# Side-chain substitutions in a minibinder against a SpoIIAA-like protein

The target is a SpoIIAA-like protein from an unclassified Syntrophorhabdus.

Target sequence: MGVILQQEEDNVRVLRVEGILRKSEFDAVIKPEAEQWGPQTRVRLLVLAEGFQGWERSEEWGDISFILKYGDRIDRIAIVADQKWETELLIFAAAGLRRAPVKFFPLRQIGSARAWLREKG

Starting binder sequence: MLTIEEKVKILKKAKKDFEKELLKKYGKKLNPNVFRMAFGIYVVQEFPGFFENYEEAKEVMKRVLQ

A model of the two together, with the target as the first chain:
Amino acid sequence: MGVILQQEEDNVRVLRVEGILRKSEFDAVIKPEAEQWGPQTRVRLLVLAEGFQGWERSEEWGDISFILKYGDRIDRIAIVADQKWETELLIFAAAGLRRAPVKFFPLRQIGSARAWLREKG
Amino acid sequence: MLTIEEKVKILKKAKKDFEKELLKKYGKKLNPNVFRMAFGIYVVQEFPGFFENYEEAKEVMKRVLQ
């Protein structure tokens, strides 16, 4: 499995991605987690994409059911990956379109990503 | 009340405008999978209450993104 989701703190979820990201694998970890969220739950997402190699070619990336139901529950997204993926990962996460701040960190700055994700406010 | 066909027409126009905006901002075509996800988020944010249910949303988006 190239996608794993872990909780580190009450409001922090860590998504680890290795290899090709597949929509089915992404949904299989994030949907069960989100189903446990109460109406007032807000989370901050750390995306650790250290071994990320791109996206599975799939029309299913257009399936918006998760975003419709839970997208407003994510308050902040930090992305840690190889620099070559920065632009595509920021667009994929809709940086600048979503209300939640989305910020990219190179692999050597995972500590900064964790610190930023935990900032108040 | 909009039909599915009318919703598809509206979102195909939105998709075309969004494509132009992204091309202008980034200067090149995007990975189609990246585009699909980004457009989906854009639709949810800019068209609140547009879909009757998740099944309709899936059908409309599938037709728009073909």
């Amino acid at each position: 499995m190239g996608v794993i989701l872990q909780q580190e703190e009450d409001n922090v979820r860590v998504l680890r991605v290795e290899g090709i990201l597949r929509k089915s694998e992404f949904d299989a970890v994030i949907k069960p987690e989100a189903e446990q969220w109460g109406p007032q739950t807000r989370v901050r997402l750390l995306v650790l994409a250290e071994g990320f190699q791109g996206w599975e070619r799939s029309e299913e990336w257009g399936d918006i059911s998760f975003i419709l139901k839970y997208g407003d529950r994510i308050d902040r997204i930090a992305i840690v990956a190889d620099q070559k993926w920065e632009t595509e990962l920021l667009i994929f996460a809709a940086a600048g379109l979503r209300r939640a701040p989305v910020k990219f960190f190179p692999l050597r700055q995972i500590g900064s990503a964790r610190a930023w994700l935990r900032e108040k406010g | 009340m909009l039909t599915i066909e009318e919703k598809v027409k509206i979102l195909k126009k939105a998709k075309k405008d969004f494509e132009k905006e992204l091309l202008k901002k980034y200067g090149k075509k995007l990975n189609p999978n990246v585009f699909r996800m980004a457009f989906g988020i854009y639709v949810v944010q800019e068209f609140p209450g547009f879909f009757e249910n998740y099944e309709e949303a899936k059908e409309v988006m599938k037709r728009v993104l073909q």

All structures and effects here are computed rather than measured, with each effect resting on how a structure prediction model scores the interface.

## 1. M37->E + F51->D

The candidate M37->E + F51->D scores below the starting design, our initial reference. Binder M37, in helix 2, rests against target I67 and F92, while the binder's loop residue F51 covers target I64 and L68. The glutamate gains a hydrogen bond to the target's G62 backbone but loses I67, and the aspartate loses I64. Placing charges against hydrophobic side chains is probably costly, though the two substitutions cannot be judged separately.

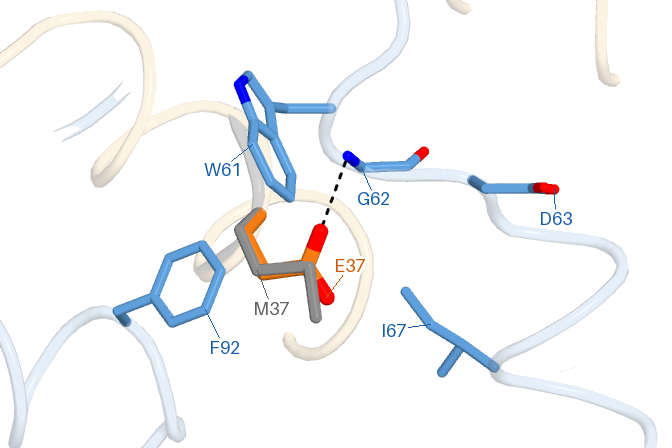
M37->E near target W61, G62, D63, I67 and F92, with the old side chain gray, the new one orange and target residues blue. Throughout, dashed lines are the polar contacts of just the one model drawn; the text follows the consensus of the predictions, so the two can differ.

## 2. R36->Y

With R36->Y, predicted affinity falls sharply. The arginine, in helix 2, lies along target E59 and W61, where a flexible, positive side chain plausibly suits an acid and an aromatic ring. The tyrosine variant cannot be placed reliably on the target, so its contacts offer no explanation.

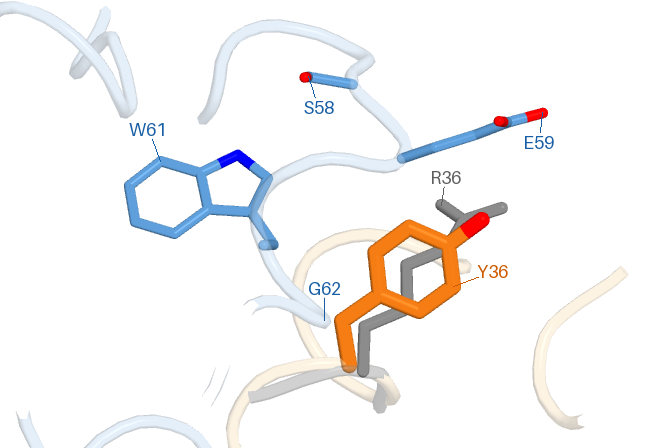
R36->Y laid onto the earlier design's pose, with target S58, E59, W61 and G62.

## 3. N33->D + Y54->D

The predicted effect of N33->D + Y54->D is positive, and this candidate becomes the reference. In helix 2, D33 keeps the asparagine's contacts with target R57, W61 and the S58 backbone, while giving up W55 and a hydrogen bond to the E56 backbone. In helix 3, Y54 lies against target L68 and K69, whereas D54 only grazes L68. A negative charge beside target R57 may outweigh these losses, but neither substitution is tested alone.

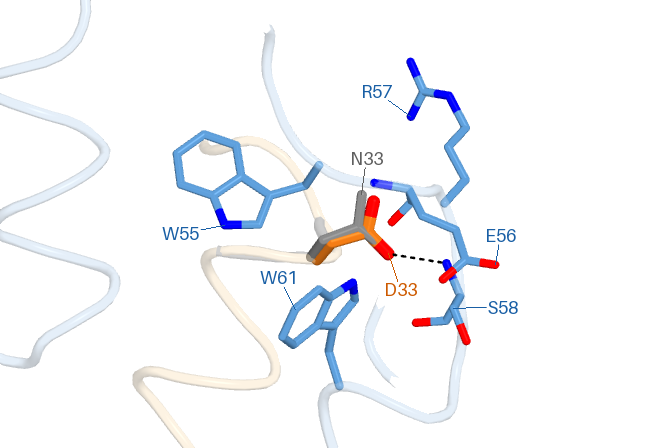
N33->D with target W55, E56, R57, S58 and W61.

## 4. D33->G + Y42->F

A binder carrying D33->G + Y42->F is predicted to bind worse than the new reference. Glycine loses the contact with target R57 and the hydrogen bond to S58, and merely brushes W61 and F92. Farther along helix 2, either ring at position 42 meets target L97. The contacts suggest that the glycine is responsible, and its flexibility may also loosen the helix, although the pairing leaves this unproven.

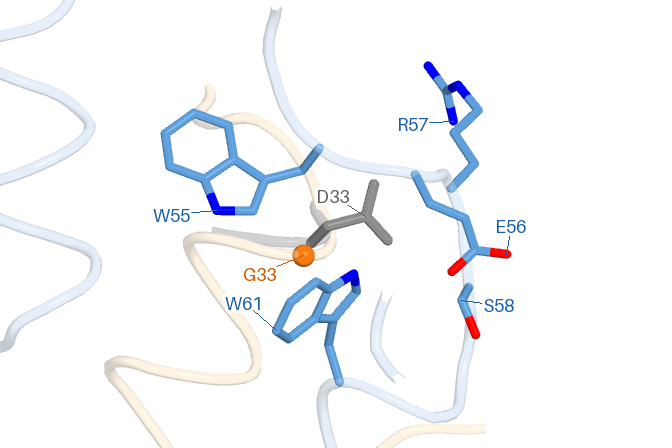
D33->G with target W55, E56, R57, S58 and W61.

## 5. I41->H

Predicted affinity rises with I41->H, which is carried forward. The isoleucine, in helix 2, touches target I67, A93 and A94. Histidine keeps I67 and A94 and adds a hydrogen bond to target R98. Its ring seems suited to a spot where hydrophobic surface meets a polar group, enough to offset the contacts lost between binder A38 and target I91, and between binder Q45 and target R98.

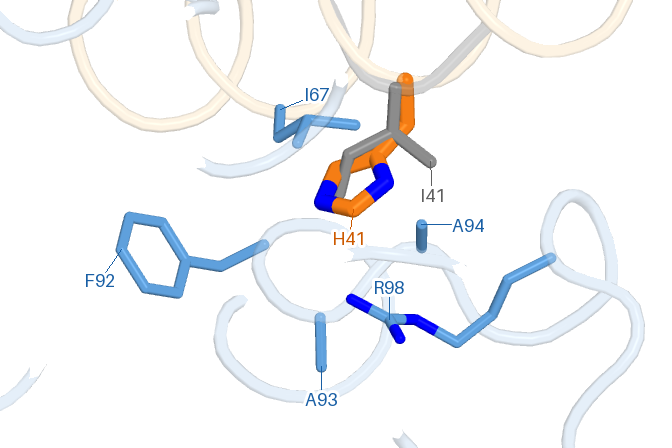
I41->H among target I67, F92, A93, A94 and R98.

## 6. E55->K

The substitution E55->K is predicted to be neutral, and the reference stands. Neither side chain at this helix 3 position makes lasting contact with the target, which is probably why even a charge reversal matters so little.

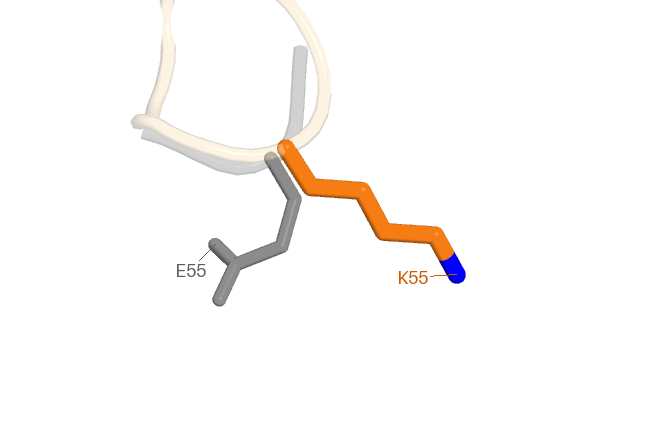
E55->K, with no target residue close enough to draw.

## 7. F51->G

F51->G has a negative predicted effect. From its loop, the phenylalanine spans target I64 and L68, whereas glycine hardly reaches L68. Binder A57 also loses its contact with target I64. No charge is introduced here, unlike in candidate 1, so losing the ring appears costly in itself, perhaps compounded by a more mobile loop.

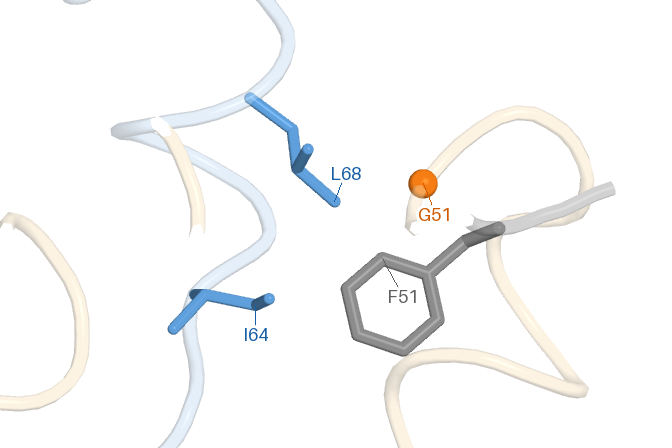
F51->G beside target I64 and L68.

## 8. K15->R + L23->K

The pair K15->R + L23->K scores about level with the reference and is not kept. Both positions belong to helix 1, and neither engages the target steadily before or after. One substitution preserves a positive charge and the other adds one, apparently without consequence for the interface.

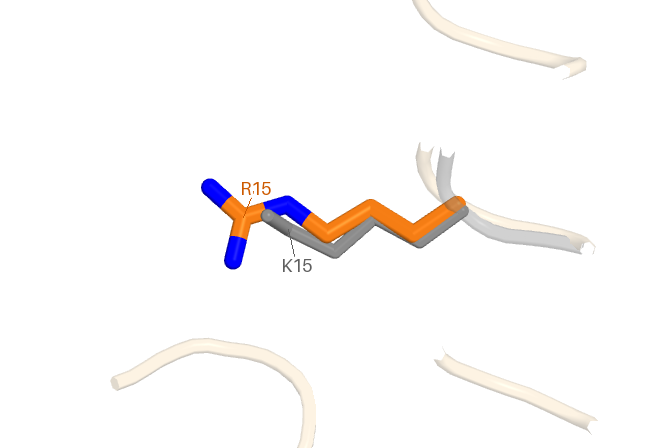
K15->R, with no target residue near enough to show.

## 9. Y42->V + Q45->Y

Predicted affinity is essentially unchanged by Y42->V + Q45->Y, so the reference stays. Both sit in helix 2. Valine still reaches target L97, suggesting that this contact needs no ring. Binder Q45 only skims target L97 and R99, while Y45 settles against R98. That gain may be cancelled elsewhere, as binder M37 loses target I67 and binder A57 loses target I64.

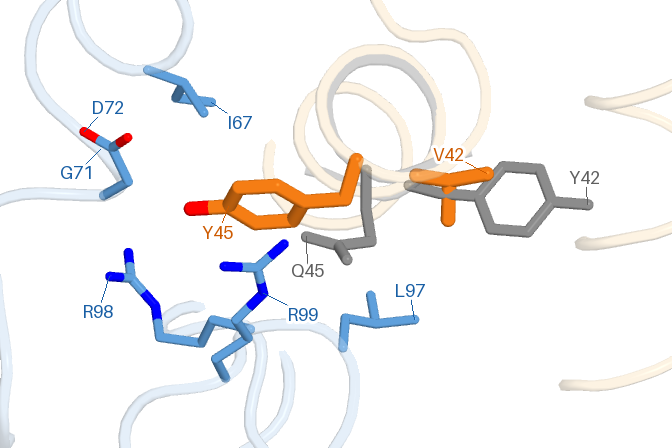
Y42->V + Q45->Y with target I67, G71, D72, L97, R98 and R99.

## 10. D33->E + A57->F

Together, D33->E + A57->F are predicted to be strongly deleterious. In the reference, binder D33 forms a salt bridge with target R57 and a hydrogen bond to the S58 backbone. Glutamate, with the same charge and one more carbon, stays against this region but makes neither interaction.

In helix 3, A57 touches target I64, and phenylalanine extends to S65 and L68 as well. Contacts shift around binder F18, R36 and M37, as though the added bulk displaces the binder. Either substitution could be responsible, and touching more target residues evidently need not improve a prediction.

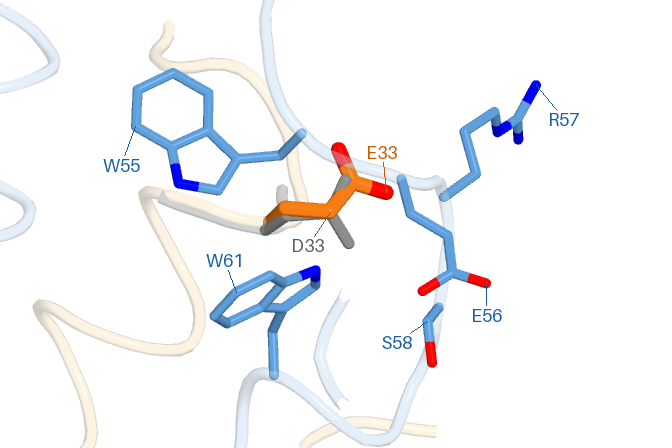
D33->E with target W55, E56, R57, S58 and W61.

## 11. Y26->Q + L65->R

The predicted effect of Y26->Q + L65->R is negligible, and neither is retained. In helix 1, glutamine keeps the tyrosine's contact with target I91 but loses T87. At the end of helix 3, leucine touches only target G62, while arginine hydrogen-bonds to the backbones of both E59 and G62. Gain and loss may balance, or the new bonds may be worth little because water competes for them.

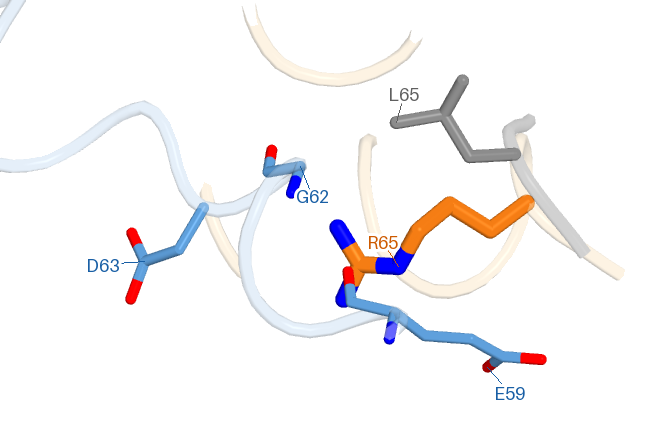
L65->R near target E59, G62 and D63.

## 12. V34->Y

The V34->Y candidate scores far below the reference. The valine, in helix 2, nestles among target W55, I91 and F92. Tyrosine keeps these partners and adds E88, but neighbouring binder D33 loses target W61 and its hydrogen bond to the S58 backbone. A likely reading is that the ring is too large for this hydrophobic site and pries the start of the helix away.

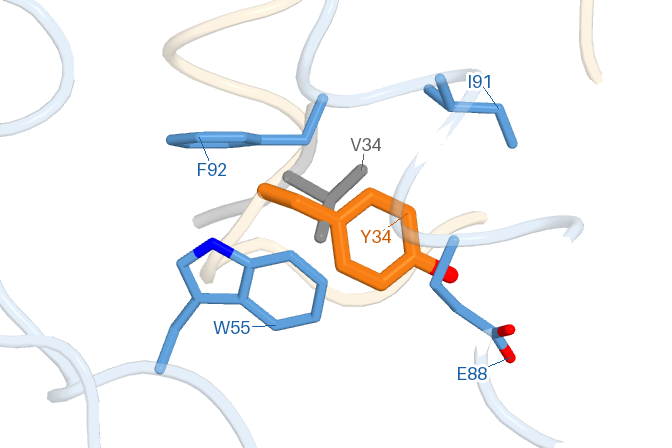
V34->Y among target W55, E88, I91 and F92.

## 13. H41->N

Predicted affinity falls with H41->N. Like histidine, asparagine touches target I67 and A94 and hydrogen-bonds to R98, so the contacts do not explain the difference. Since histidine outscores both isoleucine and asparagine, this position may benefit from having a polar group and a ring's broad surface in one side chain.

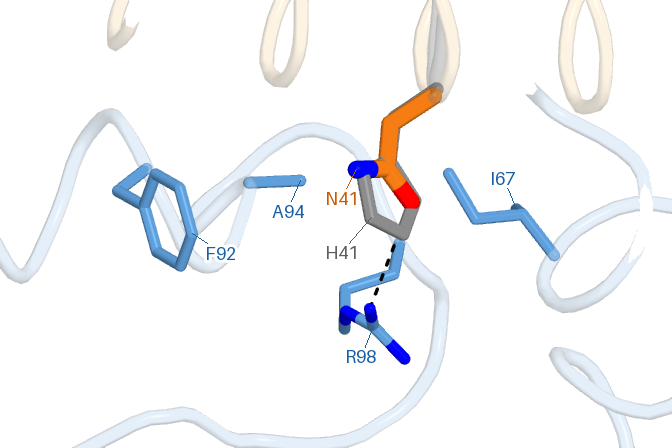
H41->N with target I67, F92, A94 and R98.

## 14. A57->Y

With A57->Y, the design is predicted to bind far worse. The alanine's methyl group sits directly against target I64, and the tyrosine variant yields no trustworthy arrangement of the complex. Lack of room is a reasonable inference. It also fits candidate 10, where phenylalanine at this position accompanies another large drop.

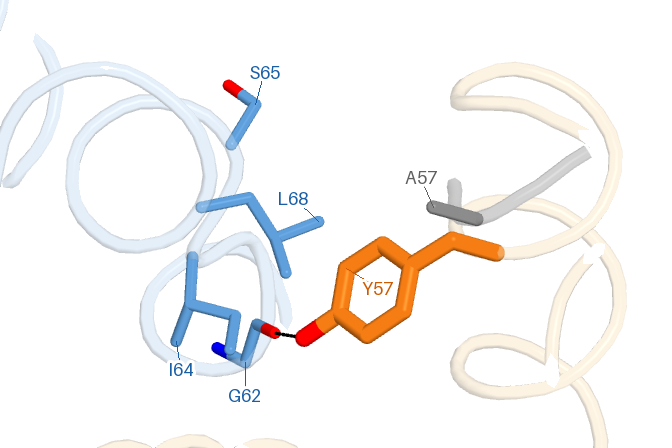
A57->Y with target G62, I64, S65 and L68.

## 15. V44->M

V44->M has a strongly negative predicted effect. From helix 2, valine meets target I64, I67 and L68 together. Methionine loses I64, and binder M37 also parts from target I67. Both side chains are hydrophobic, so shape is the probable issue: a short, branched residue seems to fit where a longer one disturbs the surrounding packing.

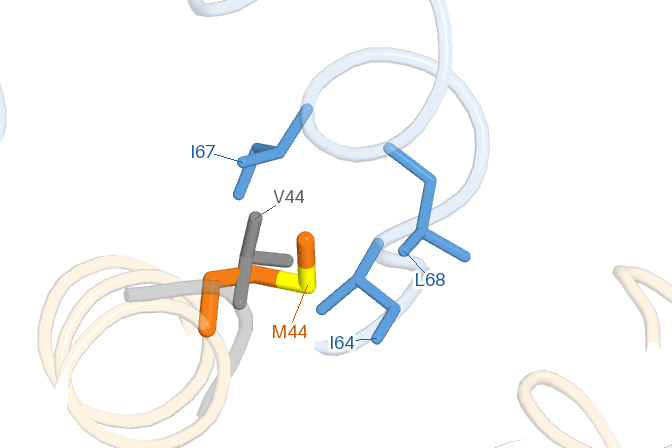
V44->M beside target I64, I67 and L68.

## 16. L30->I + K58->Y

The combination L30->I + K58->Y is predicted to be beneficial and becomes the reference. At binder loop position 30, either isomer touches target I91, and binder A38 now regains its own contact with that residue. In helix 3, K58 scarcely reaches target D63, whereas Y58 lies against E60 and D63 and hydrogen-bonds to E60. A ring tipped with a hydroxyl may serve this acidic patch better than a mobile lysine, although the isoleucine could share the credit.

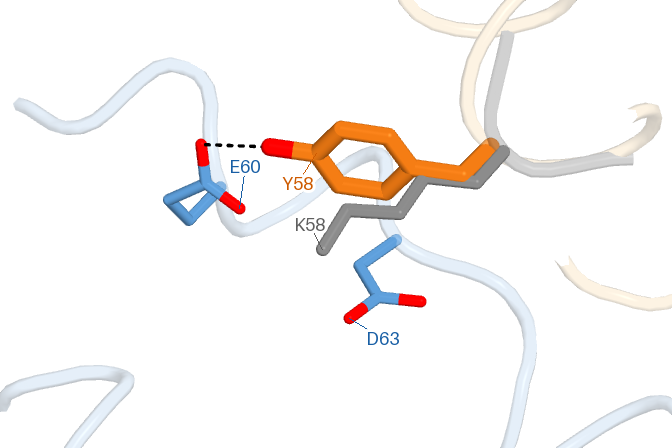
K58->Y with target E60 and D63.

## 17. F18->V + Y42->H

F18->V + Y42->H scores below the updated reference. Binder F18 in helix 1 and Y42 in helix 2 both press against target L97. Valine makes no steady contact, and the more polar histidine touches it only lightly. Uncovering this leucine probably explains the decline, with the share due to each substitution unknown.

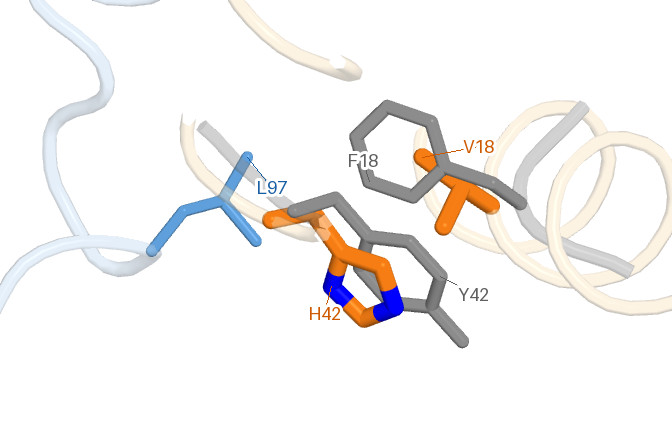
F18->V + Y42->H around target L97.

## 18. M1->G

M1->G leaves predicted affinity about where it is and is not adopted. The binder's first residue has no stable target contact in either form, so removing its side chain appears to take nothing from the interface.

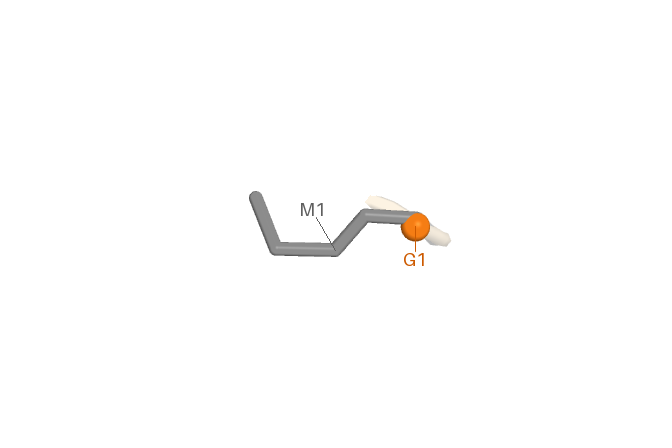
M1->G, with no target residue within drawing range.

## What the predictions favor

The best design is candidate 16, which carries L30->I + N33->D + I41->H + Y54->D + K58->Y. It is predicted to bind far better than the start, and its interface is modelled with confidence.

Final binder sequence: MLTIEEKVKILKKAKKDFEKELLKKYGKKINPDVFRMAFGHYVVQEFPGFFENDEEAYEVMKRVLQ

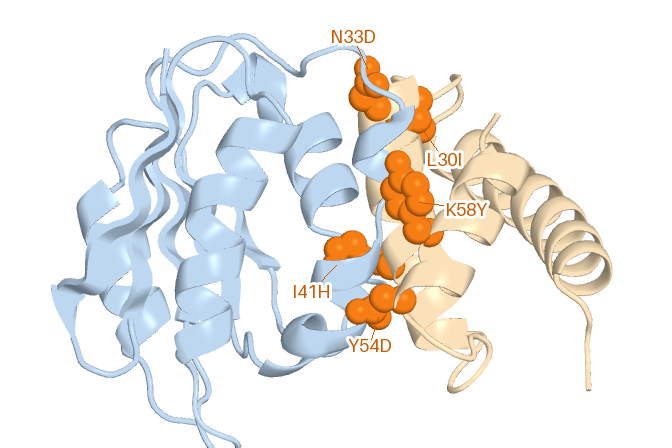
The whole final complex, with the target pale blue, the binder pale orange and side chains that differ from the start as orange spheres.

The predictions favor a closely fitted hydrophobic centre. Binder V34 and M37 meet the patch formed by target W55, I67, I91 and F92, with binder Y26, I30 and A38 also gathered around target I91. Binder V44, F51, A57 and M61 cover the target helix bearing I64 and L68, while binder F18 and Y42 cover target L97.

Around this centre, they favor polar side chains of suitable reach: aspartate at binder position 33 for target R57 and the S58 backbone, arginine at 36 for target E59 and W61, histidine at 41 for target R98, and tyrosine at 58 for target E60. The support for positions 33 and 58 comes only from paired substitutions.

Changes away from the interface have little predicted effect. At the interface, the predictions argue against enlarging binder V34, V44 or A57, replacing binder R36 with tyrosine, or stripping the hydrophobic cover from target I64, L68 and L97.